# Supplementary Note: How Side Chains in an Antibody Fv Shape Predicted Recognition of a Ribonuclease P Protein

## The two partners and the site

The target is the ribonuclease P protein component from Desulfobulbaceae, a protein that partners a catalytic RNA in trimming precursor tRNAs. The binder is an antibody Fv, a heavy and a light variable domain. Both are numbered sequentially along each chain shown, not by an antibody scheme.

Target sequence: MQRFGQQNSGRLRKTREFNRVYRNGARLYGKGFTLVYLQDEQSGSRFSASRLGISVPRKVGNAVQRNRIKRIIREAFRLHREVFPQGSDVVFTVRPGFPLTGMQAVRDAVAALTGSGGSR

Starting design, heavy then light: VH: QVQLVQSGAEVKKPGASVKLSCKASGYISDSDYAHWVRQAPGQSLEWLGWINIKYGVTQYSQKFQDRVTITRDTSARTSYMELSSLRSGDTAVYFCARQRNRNGRGELQYWGKGTLVTVSS VL: DIQMTQSPDSLAVSLGERATINCKSSQSIEEDMMFGYGLAWYQQKPGQPPKVLIYWGSTRFSGVPDRFSASGSGTDFTLTISSLQAADVAVYYCHQFDGEHATFGQGTKVEIK

A model of the two together, with the target as the first chain:
């Protein structure tokens, strides 16, 4: 059951929250992952922080590998929230062959998708 | 209501480059993907690459990655495809298409009418 | 890149009869609404750009008659026209998108016998 304090952590936790993003969100396609993001009416304001959900299916790897992937993604979001879609509920969805091995690599890959890596 | 208007036919010599344009009119999202697809006379469809209109991120077919460059001008609602080092096998109709970036859909819903590029020596 | 191979290359079918077009991929195709991945089918008539018929492997695009259906999973996919009409004479393409790359089958020409 969700509590007020957990919403302030910047995490999506409930299946309903993930499904809302999947149904309505836009996609940014990375190598081995997709960002699905939905600007919430509440999250669309300048004062709303983005929230992050992470989906790493069992087919991606064993529990140790999947937890490591979740950790580097959470760390990238915590330290570099500015490169992620703003004012949005964001689901970071990982697929087999995910090539990123550290927080900095995740940050750089996300920045490339959101234009923080510049335009041509 | 969405229309993709492509630039006119081109005749080129081998070794030259060509840059084609595709302008969108009607209600279209900057978050959409523009794809470029070609078709030689009597032949199948061949995907060249895509660009995200809003962010300018690209992906290219492995076959064409050394010769194709896809760009866009968001304010003009236009994507461009440039193919360099032309050879006779590049004679084809070049289509632009738009993939709407909504609800997890990946199909190419909107297509331009195509631009004929003829490469002859 | 995933290679998409269609069979047959051409097909002649009598009016009102069933036309079946097969598409085989070199690797398994994920149908995934979370990522927006999947298989699509297109119809192309002479002098025209392609038009989408089917997306997500089996979902009919708006306005497509119900005589068009599609099925399959993994590496084997089928487009079926249950009762061929004159307006269905065209070339049909399968197409896959995996977020990174897209590829088309070589096409299947459908004619009236």
């Amino acid at each position: 059951m969700q509590r007020f304090g957990q919403q302030n952590s910047g995490r999506l936790r409930k299946t309903r929250e993930f499904n809302r993003v999947y149904r309505n969100g836009a996609r940014l396609y990375g190598k081995g992952f997709t960002l699905v993001y939905l600007q919430d009416e509440q999250s669309g304001s300048r004062f709303s922080a983005s929230r992050l959900g992470i989906s790493v299916p069992r087919k991606v790897g064993n529990a140790v590998q999947r937890n490591r992937i979740k950790r580097i993604i959470r760390e990238a979001f915590r330290l570099h929230r500015e490169v992620f879609p703003q004012g949005s509920d964001v689901v970071f969805t990982v697929r087999p062959g995910f090539p990123l091995t550290g927080m900095q690599a995740v940050r750089d890959a996300v920045a490339a998708l959101t234009g923080s890596g510049g335009s041509r | 209501q969405v229309q993709l208007v492509q630039s006119g036919a081109e005749v080129k010599k081998p070794g030259a480059s060509v840059k084609l344009s595709c302008k969108a009119s009607g209600y279209i999202s900057d978050s959409d993907y523009a794809h470029w697809v070609r078709q030689a006379p009597g032949q199948s469809l061949e995907w060249l690459g895509w660009i995200n209109i809003k962010y300018g991120v690209t992906q290219y077919s492995q076959k064409f990655q050394d010769r194709v460059t896809i760009t866009r001008d968001t304010s003009a609602r236009t994507s461009y495809m440039e193919l360099s080092s032309l050879r006779s096998g590049d004679t084809a109709v070049y289509f632009c298409a738009r993939q709407r970036n909504r609800n997890g859909r990946g199909e190419l819903q909107y297509w331009g009418k195509g631009t004929l590029v003829t490469v002859s020596s | 890149d995933i290679q998409m191979t269609q069979s047959p290359d051409s097909l002649a079918v009598s009016l009102g009869e069933r036309a079946t077009i097969n598409c085989k991929s070199s690797q398994s195709i994920e149908e995934d609404m979370m990522f927006g991945y999947g298989l699509a089918w297109y119809q192309q008539k002479p002098g025209q750009p392609p038009k989408v018929l089917i997306y997500w492997g089996s979902t009919r695009f708006s306005g497509v008659p119900d005589r068009f259906s599609a099925s399959g999973s993994g590496t084997d996919f089928t487009l079926t026209i249950s009762s061929l009409q004159a307006a269905d004479v065209a070339v049909y393409y399968c197409h896959q998108f995996d977020g990174e790359h897209a590829t088309f089958g070589q096409g299947t020409k459908v004619e009236i016998k």

All structures here are computer predictions, and each effect is judged from the modelled binding interface; nothing has been measured, and whether any design really binds is unknown.

In the starting model, the antibody sits over the target strand running from A26 to G30. Heavy Y33 hydrogen-bonds to the backbone of target R27 and packs on target Y29, while heavy Y55 and V57 reach L28, L113 and T114. Light Y37 and F97 also pack on Y29, and light E30 forms a salt bridge with K59. Basic residues, among them R23, R27, K31, K59 and R95, surround the strand.

Each round below applies one or more swaps to the reference, meaning the best design so far.

## CDR-L3 and CDR-H2 beside Y29

Round 1 combines heavy R105Y in CDR-H3 with light F97E, G99L and E100Q in CDR-L3. In the reference, F97 packs on target Y29, R105 and G99 only brush that residue, and E100 grazes K31. Predicted binding is down sharply versus the reference, which stays in place. The variant yields no pose reliable enough to read new contacts from. Losing a negative charge beside basic K31 may be part of the cost, but four swaps made together cannot be separated.

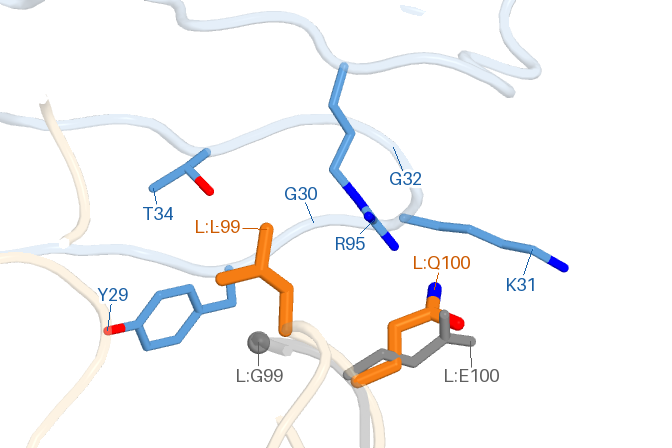
Light G99L and E100Q laid onto the earlier pose, with old side chains gray, new ones orange, and target residues Y29, G30, K31, G32, T34 and R95 blue. The close-ups each come from a single predicted structure, whose polar contacts are dashed; the discussion ignores those that don't recur across predictions.

Round 2 joins heavy Y55H in CDR-H2, heavy G104E in CDR-H3 and light F97W in CDR-L3. Y55 packs on target L28 and T114, G104 lightly touches R27, and F97 lies against Y29. For the target, this set is predicted to be unfavorable, by a clear margin, and the reference is kept. H55 holds both of its neighbors and adds a hydrogen bond to the backbone of T114, W97 still packs on Y29, and E104 has no steady contact. These contacts do not explain the loss.

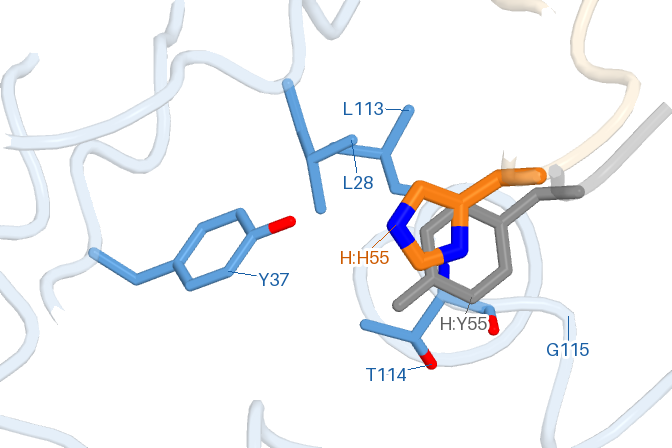
Heavy Y55H beside target residues L28, Y37, L113, T114 and G115.

Round 3 pairs heavy V57N in CDR-H2 with heavy R102K in CDR-H3. V57 packs on target L113, and R102 merely grazes G25. Adding the pair to the binder should make binding clearly tighter, so this variant becomes the reference. N57 gives up L113 and hydrogen-bonds to the backbone of Y29; K102 skims N24 and G25. Elsewhere, heavy W50 now packs on Y29 and heavy Y55 on G115, while heavy R105 comes near the like-charged R27. A plausible reason is that asparagine can form a hydrogen bond that valine's side chain cannot.

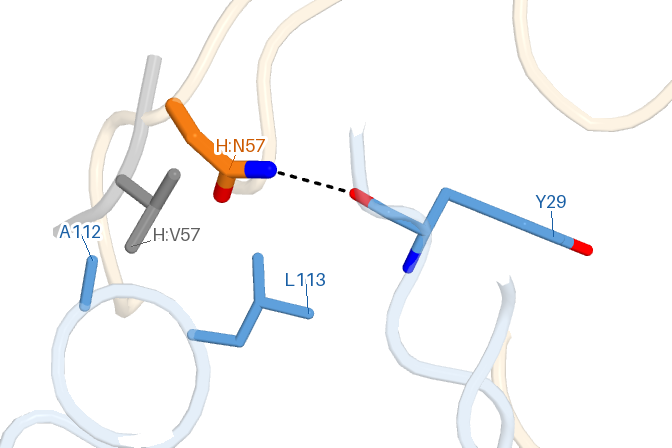
Heavy V57N beside target residues Y29, A112 and L113.

## Where CDR-H3 and the light chain meet the strand

Round 4 brings heavy G104A and R105G in CDR-H3 together with light F97Y and E100V in CDR-L3. In the reference, R105 packs on target R23 and hydrogen-bonds to its backbone. E100 forms a salt bridge with R95, hydrogen-bonds to the backbone of G32 and packs on K31. F97 packs on Y29, and G104 barely reaches R27. In this variant, recognition of the target is predicted to be far poorer than in the reference, which is retained. Y97 stays on Y29, V100 keeps only K31, and A104 and G105 hold nothing steadily. The pose shifts, gaining a light E30 salt bridge with K59 but losing heavy N57's hydrogen bond to Y29. Valine has no charge to pair with R95, which probably contributes.

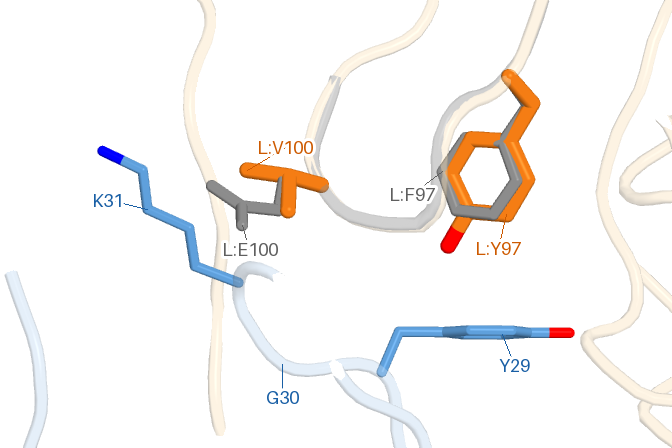
Light E100V and F97Y near target residues Y29, G30 and K31, with the old binder laid onto the new pose.

Round 5 makes three swaps: heavy N101G in CDR-H3, light F35Y in CDR-L1 and light F97I in CDR-L3. N101 packs on target A26 and R27 and hydrogen-bonds to the backbone of R27. F35 packs on Y22, S55 and P57, and F97 on Y29. The variant's predicted affinity for the target is much lower than the reference's, and the reference stands. G101 keeps only a backbone-to-backbone hydrogen bond with R27, Y35 moves to T93, and I97 finds no steady partner. The pose shifts too, and heavy N57 loses Y29. Glycine has no side chain to replace what N101 was doing, a likely but not isolated factor.

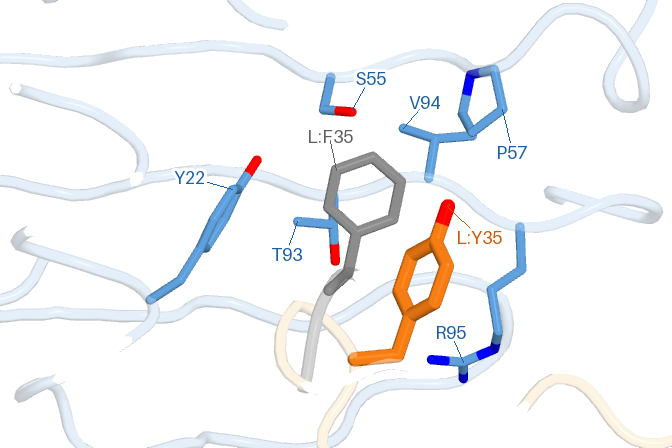
Light F35Y beside target residues Y22, S55, P57, T93, V94 and R95.

Round 6 changes two heavy-chain residues, Y33F in CDR-H1 and N57D in CDR-H2. Y33 packs on target Y29 and hydrogen-bonds to the backbones of R27 and Y29; N57 also hydrogen-bonds to the backbone of Y29. The variant is expected to bind much more weakly than the reference, so nothing is carried forward. Its modelled pose is too uncertain for contacts to be assigned. Phenylalanine lacks the hydroxyl that lets tyrosine's side chain hydrogen-bond, which may matter here, though N57D could be equally to blame.

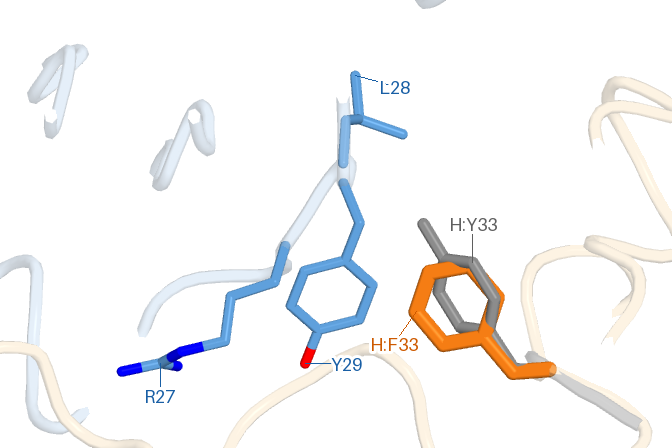
Heavy Y33F laid onto the earlier pose, with target residues R27, L28 and Y29.

## The L28–T114 patch and the CDR-H3 loop

Round 7 applies heavy Y55F in CDR-H2 and heavy G104L in CDR-H3. Y55 packs on target L28, L113, T114 and G115, whereas G104 scarcely meets R27. Predicted binding falls a long way below the reference, which is unchanged. F55 retains L28 and T114 but not L113 or G115, and L104 packs on Y22 and R23. The whole pose shifts, with light F35 leaving S55 and light E31 leaving P57. Leucine's added bulk at a former glycine may drive the shift, but the round does not separate it from Y55F.

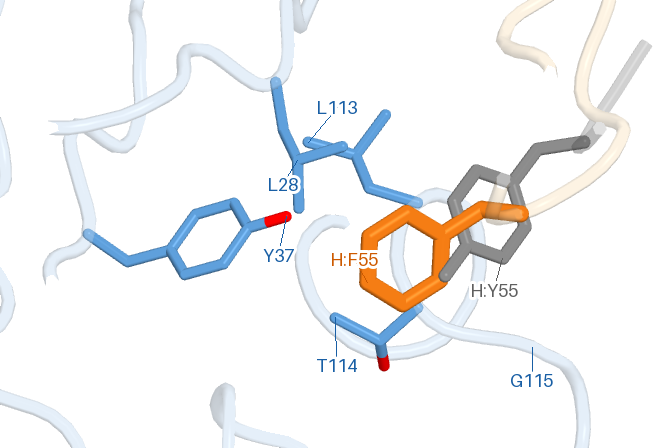
Heavy Y55F beside target residues L28, Y37, L113, T114 and G115.

Round 8 tests heavy N103D and R105K in CDR-H3 with light D32Y in CDR-L1. N103 skims target R23, N24 and G25, R105 packs on R23 and hydrogen-bonds to its backbone, and D32 forms a salt bridge with K59. Against the target, the set is predicted to have essentially no effect, and the reference remains. K105 preserves the R23 contacts and also packs on R27, D103 has no steady contact, and Y32 only brushes K59. Lysine keeps arginine's positive charge, which fits the small change.

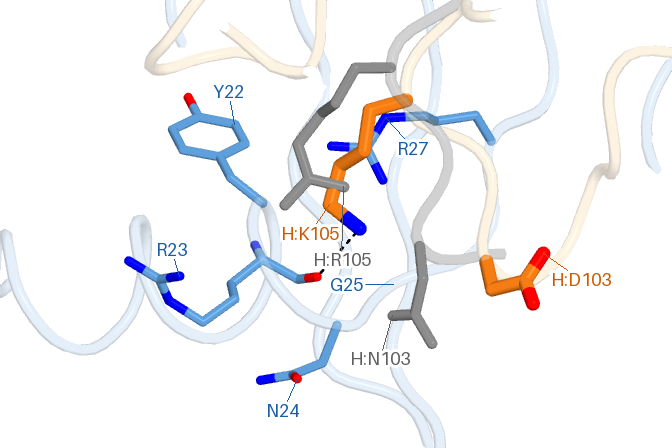
Heavy R105K and N103D beside target residues Y22, R23, N24, G25 and R27.

Round 9 introduces heavy N101W in CDR-H3 with light F97I and D98N in CDR-L3. N101 packs on target A26 and R27 and hydrogen-bonds to the backbone of R27, F97 packs on Y29, and D98 lightly touches R95. Adding these swaps should make binding weaker, by a clear margin, and the reference holds. W101 only grazes N24, G25 and A26, I97 has no steady contact, and N98 touches R95 as lightly as before. Heavy N103 gains a backbone-to-backbone hydrogen bond with R23, while heavy Y55 loses G115. Tryptophan's large ring seems to suit this spot less well than the small amide.

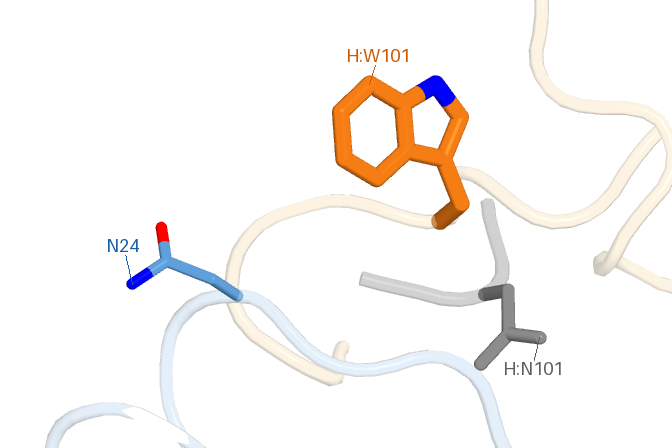
Heavy N101W near target residue N24, with the old binder laid onto the new pose.

Round 10 couples heavy Y33I in CDR-H1 with light F97W in CDR-L3. Y33 packs on target Y29 and hydrogen-bonds to the backbones of R27 and Y29; F97 packs on Y29. In this variant, recognition of the target is predicted to be clearly poorer than in the reference, which is kept. I33 and W97 both still pack on Y29, but Y33's hydrogen bonds are gone. Heavy N57 now packs on L113, while heavy N101 loses A26. Isoleucine's side chain cannot hydrogen-bond, a probable part of the loss.

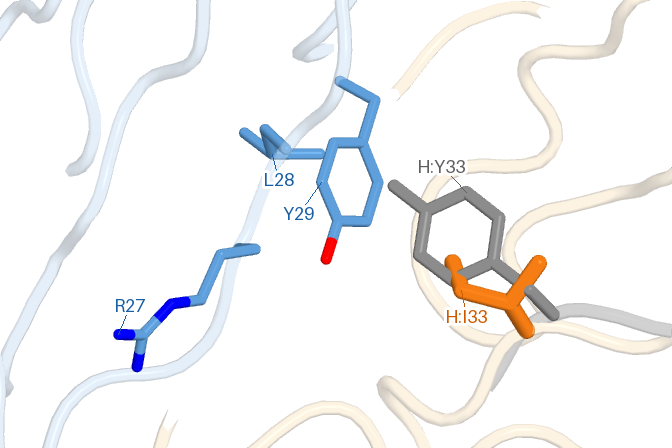
Heavy Y33I beside target residues R27, L28 and Y29.

## CDR-H2, CDR-H3 and the charges around R27

Round 11 combines heavy N57A in CDR-H2 with heavy R105S and E107G in CDR-H3. N57 hydrogen-bonds to the backbone of target Y29, R105 packs on R23 and lies near like-charged R27, and E107 touches nothing steadily. The variant's predicted affinity is clearly higher than the reference's, and it takes over as the reference. A57 packs on L113, while S105 and G107 have no steady contacts. The pose shifts: light D32 forms a salt bridge with R27, light E30 forms one with K59, and heavy Y55 reaches Y37. Removing a positive charge near R27 may ease repulsion, though the other swaps could also contribute.

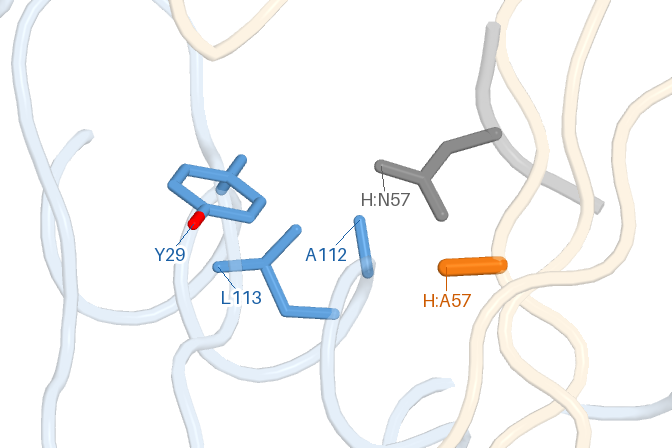
Heavy N57A beside target residues Y29, A112 and L113.

Round 12 puts heavy A57V in CDR-H2 alongside heavy K102R and S105R in CDR-H3. A57 packs on target L113, K102 brushes G25, and S105 has no steady contact. The variant is predicted to bind more weakly than the reference, by a clear margin, and the reference stays. V57 still packs on L113, R102 gains a hydrogen bond to the backbone of N24, and R105 settles on nothing. Light D32 loses its salt bridge with R27, a loss of charge pairing that may outweigh the gain.

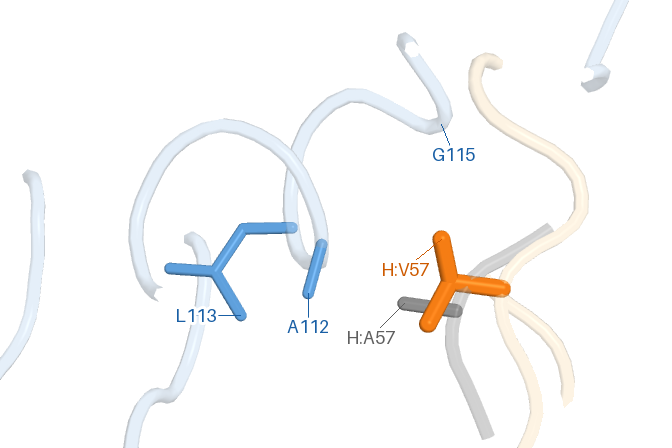
Heavy A57V beside target residues A112, L113 and G115.

Round 13 changes heavy Q99L, N101S and N103I in CDR-H3 and light D98E in CDR-L3. Q99 lightly touches target Y29, N101 packs on A26 and R27 and hydrogen-bonds to the backbone of R27, N103 skims R23 and N24, and D98 skims R95. Predicted binding drops steeply versus the reference, which is not replaced. L99 and S101 have no steady contact, I103 grazes R27, and E98 touches Y29 and R95 lightly. The salt bridge between light D32 and R27 disappears as well. Losing N101's polar and packing contacts probably hurts, but four swaps share the result.

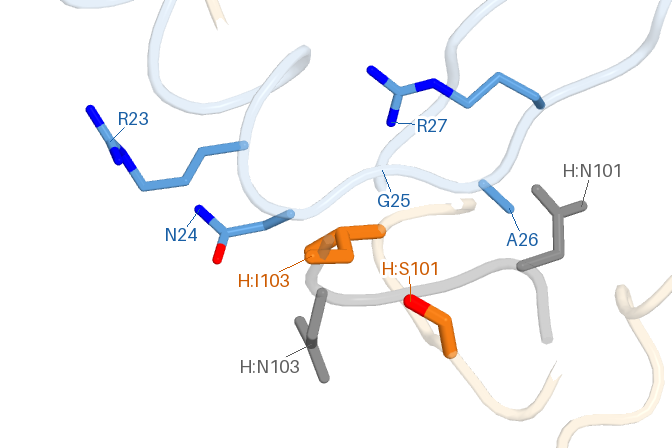
Heavy N101S and N103I beside target residues R23, N24, G25, A26 and R27.

Round 14 places two lysines, heavy N52K in CDR-H2 and light M34K in CDR-L1. N52 lightly touches target R27 and L28, while M34 packs on N19, Y22 and R23. For the target, the pair is predicted to be strongly unfavorable, and the reference is retained. K52 touches the same two residues just as lightly, and K34 keeps only Y22. The pose shifts, and heavy A57 leaves L113. Both lysines add positive charge near target arginines, so repulsion is a reasonable inference.

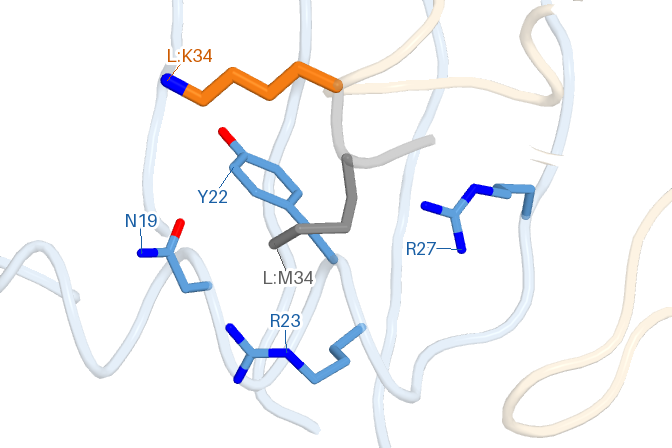
Light M34K beside target residues N19, Y22, R23 and R27.

Round 15 joins heavy W50F and Y55F in CDR-H2 with light G38P in CDR-L1 and light A102W in CDR-L3. W50 barely meets target Y29, Y55 packs on L28, Y37, L113 and T114, and G38 and A102 have no steady contact. Adding these four swaps should make binding clearly tighter, and the variant becomes the reference. F50 and W102 now pack on Y29, F55 keeps L28, Y37 and T114, and P38 still touches nothing. Heavy Q59 hydrogen-bonds to the backbone of Y29 and heavy Q99 to Y29 itself, although light F97 no longer packs there. The extra aromatic packing around Y29 is a likely contributor.

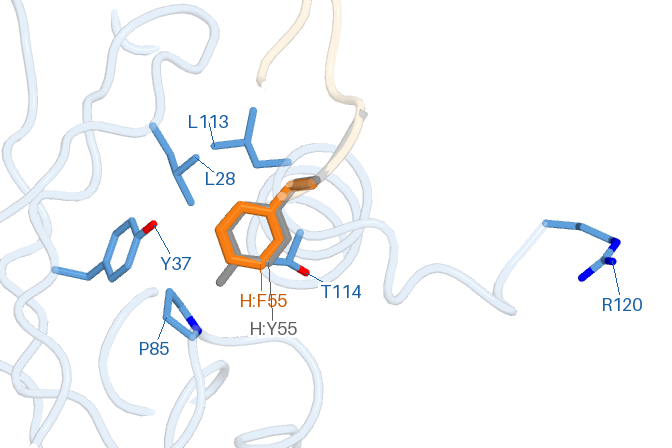
Heavy Y55F beside target residues L28, Y37, P85, L113, T114 and R120.

## The overall best design

The variant from round 15 is the overall best, and it is predicted to bind far better than the starting design.

Final design, heavy then light: VH: QVQLVQSGAEVKKPGASVKLSCKASGYISDSDYAHWVRQAPGQSLEWLGFINIKFGATQYSQKFQDRVTITRDTSARTSYMELSSLRSGDTAVYFCARQRNKNGSGGLQYWGKGTLVTVSS VL: DIQMTQSPDSLAVSLGERATINCKSSQSIEEDMMFGYPLAWYQQKPGQPPKVLIYWGSTRFSGVPDRFSASGSGTDFTLTISSLQAADVAVYYCHQFDGEHWTFGQGTKVEIK

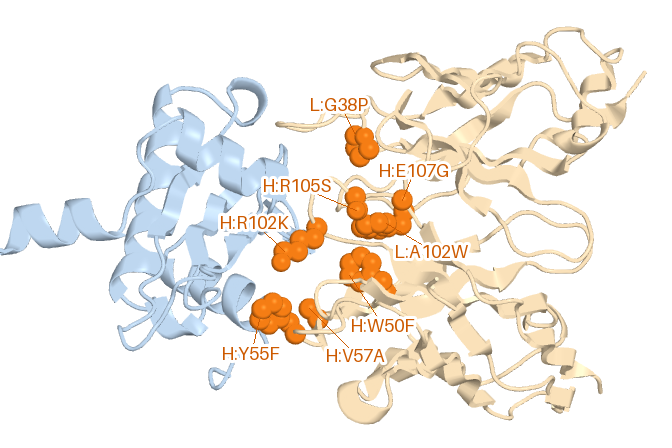
The whole final complex, with the target pale blue, the binder pale orange, and side chains that differ from the start shown as orange spheres.

## What this target wants from a binder

The predictions favor an aromatic cluster around target Y29. In the final model, heavy Y33, heavy F50 and light W102 all pack there. Heavy Y33 also hydrogen-bonds to the strand's backbone, and both replacements tried, phenylalanine and isoleucine, rank lower, though each arrived with another swap. Heavy position 55 suits an aromatic ring against L28 and T114. Phenylalanine appears there in both a losing and a winning set, so tyrosine's hydroxyl does not look essential.

Heavy N101 is best left alone: glycine, tryptophan and serine all sit in losing sets, and none keeps its side-chain hydrogen bond to the backbone of R27. Heavy G104 likewise has no successful replacement among glutamate, alanine and leucine. At heavy position 57, asparagine and then alanine appear in winning sets, and valine ranks lower both times. Arginine accompanies valine at position 102 each time, however, so the two effects cannot be separated.

Charge is the other theme. The basic surface favors acidic side chains, with light E30 facing K59, light D32 facing R27 and light E100 facing R95. Both neutral replacements of E100 fall in sharply losing sets; D32Y, by contrast, sits in a set with no net change. Added positive charge near R23 and R27 is best avoided, as the paired lysines suggest, and arginine at heavy position 105 seems dispensable. At light position 97, no replacement for phenylalanine appears in a winning set, yet its packing on Y29 is absent from the final model, so its role remains unsettled.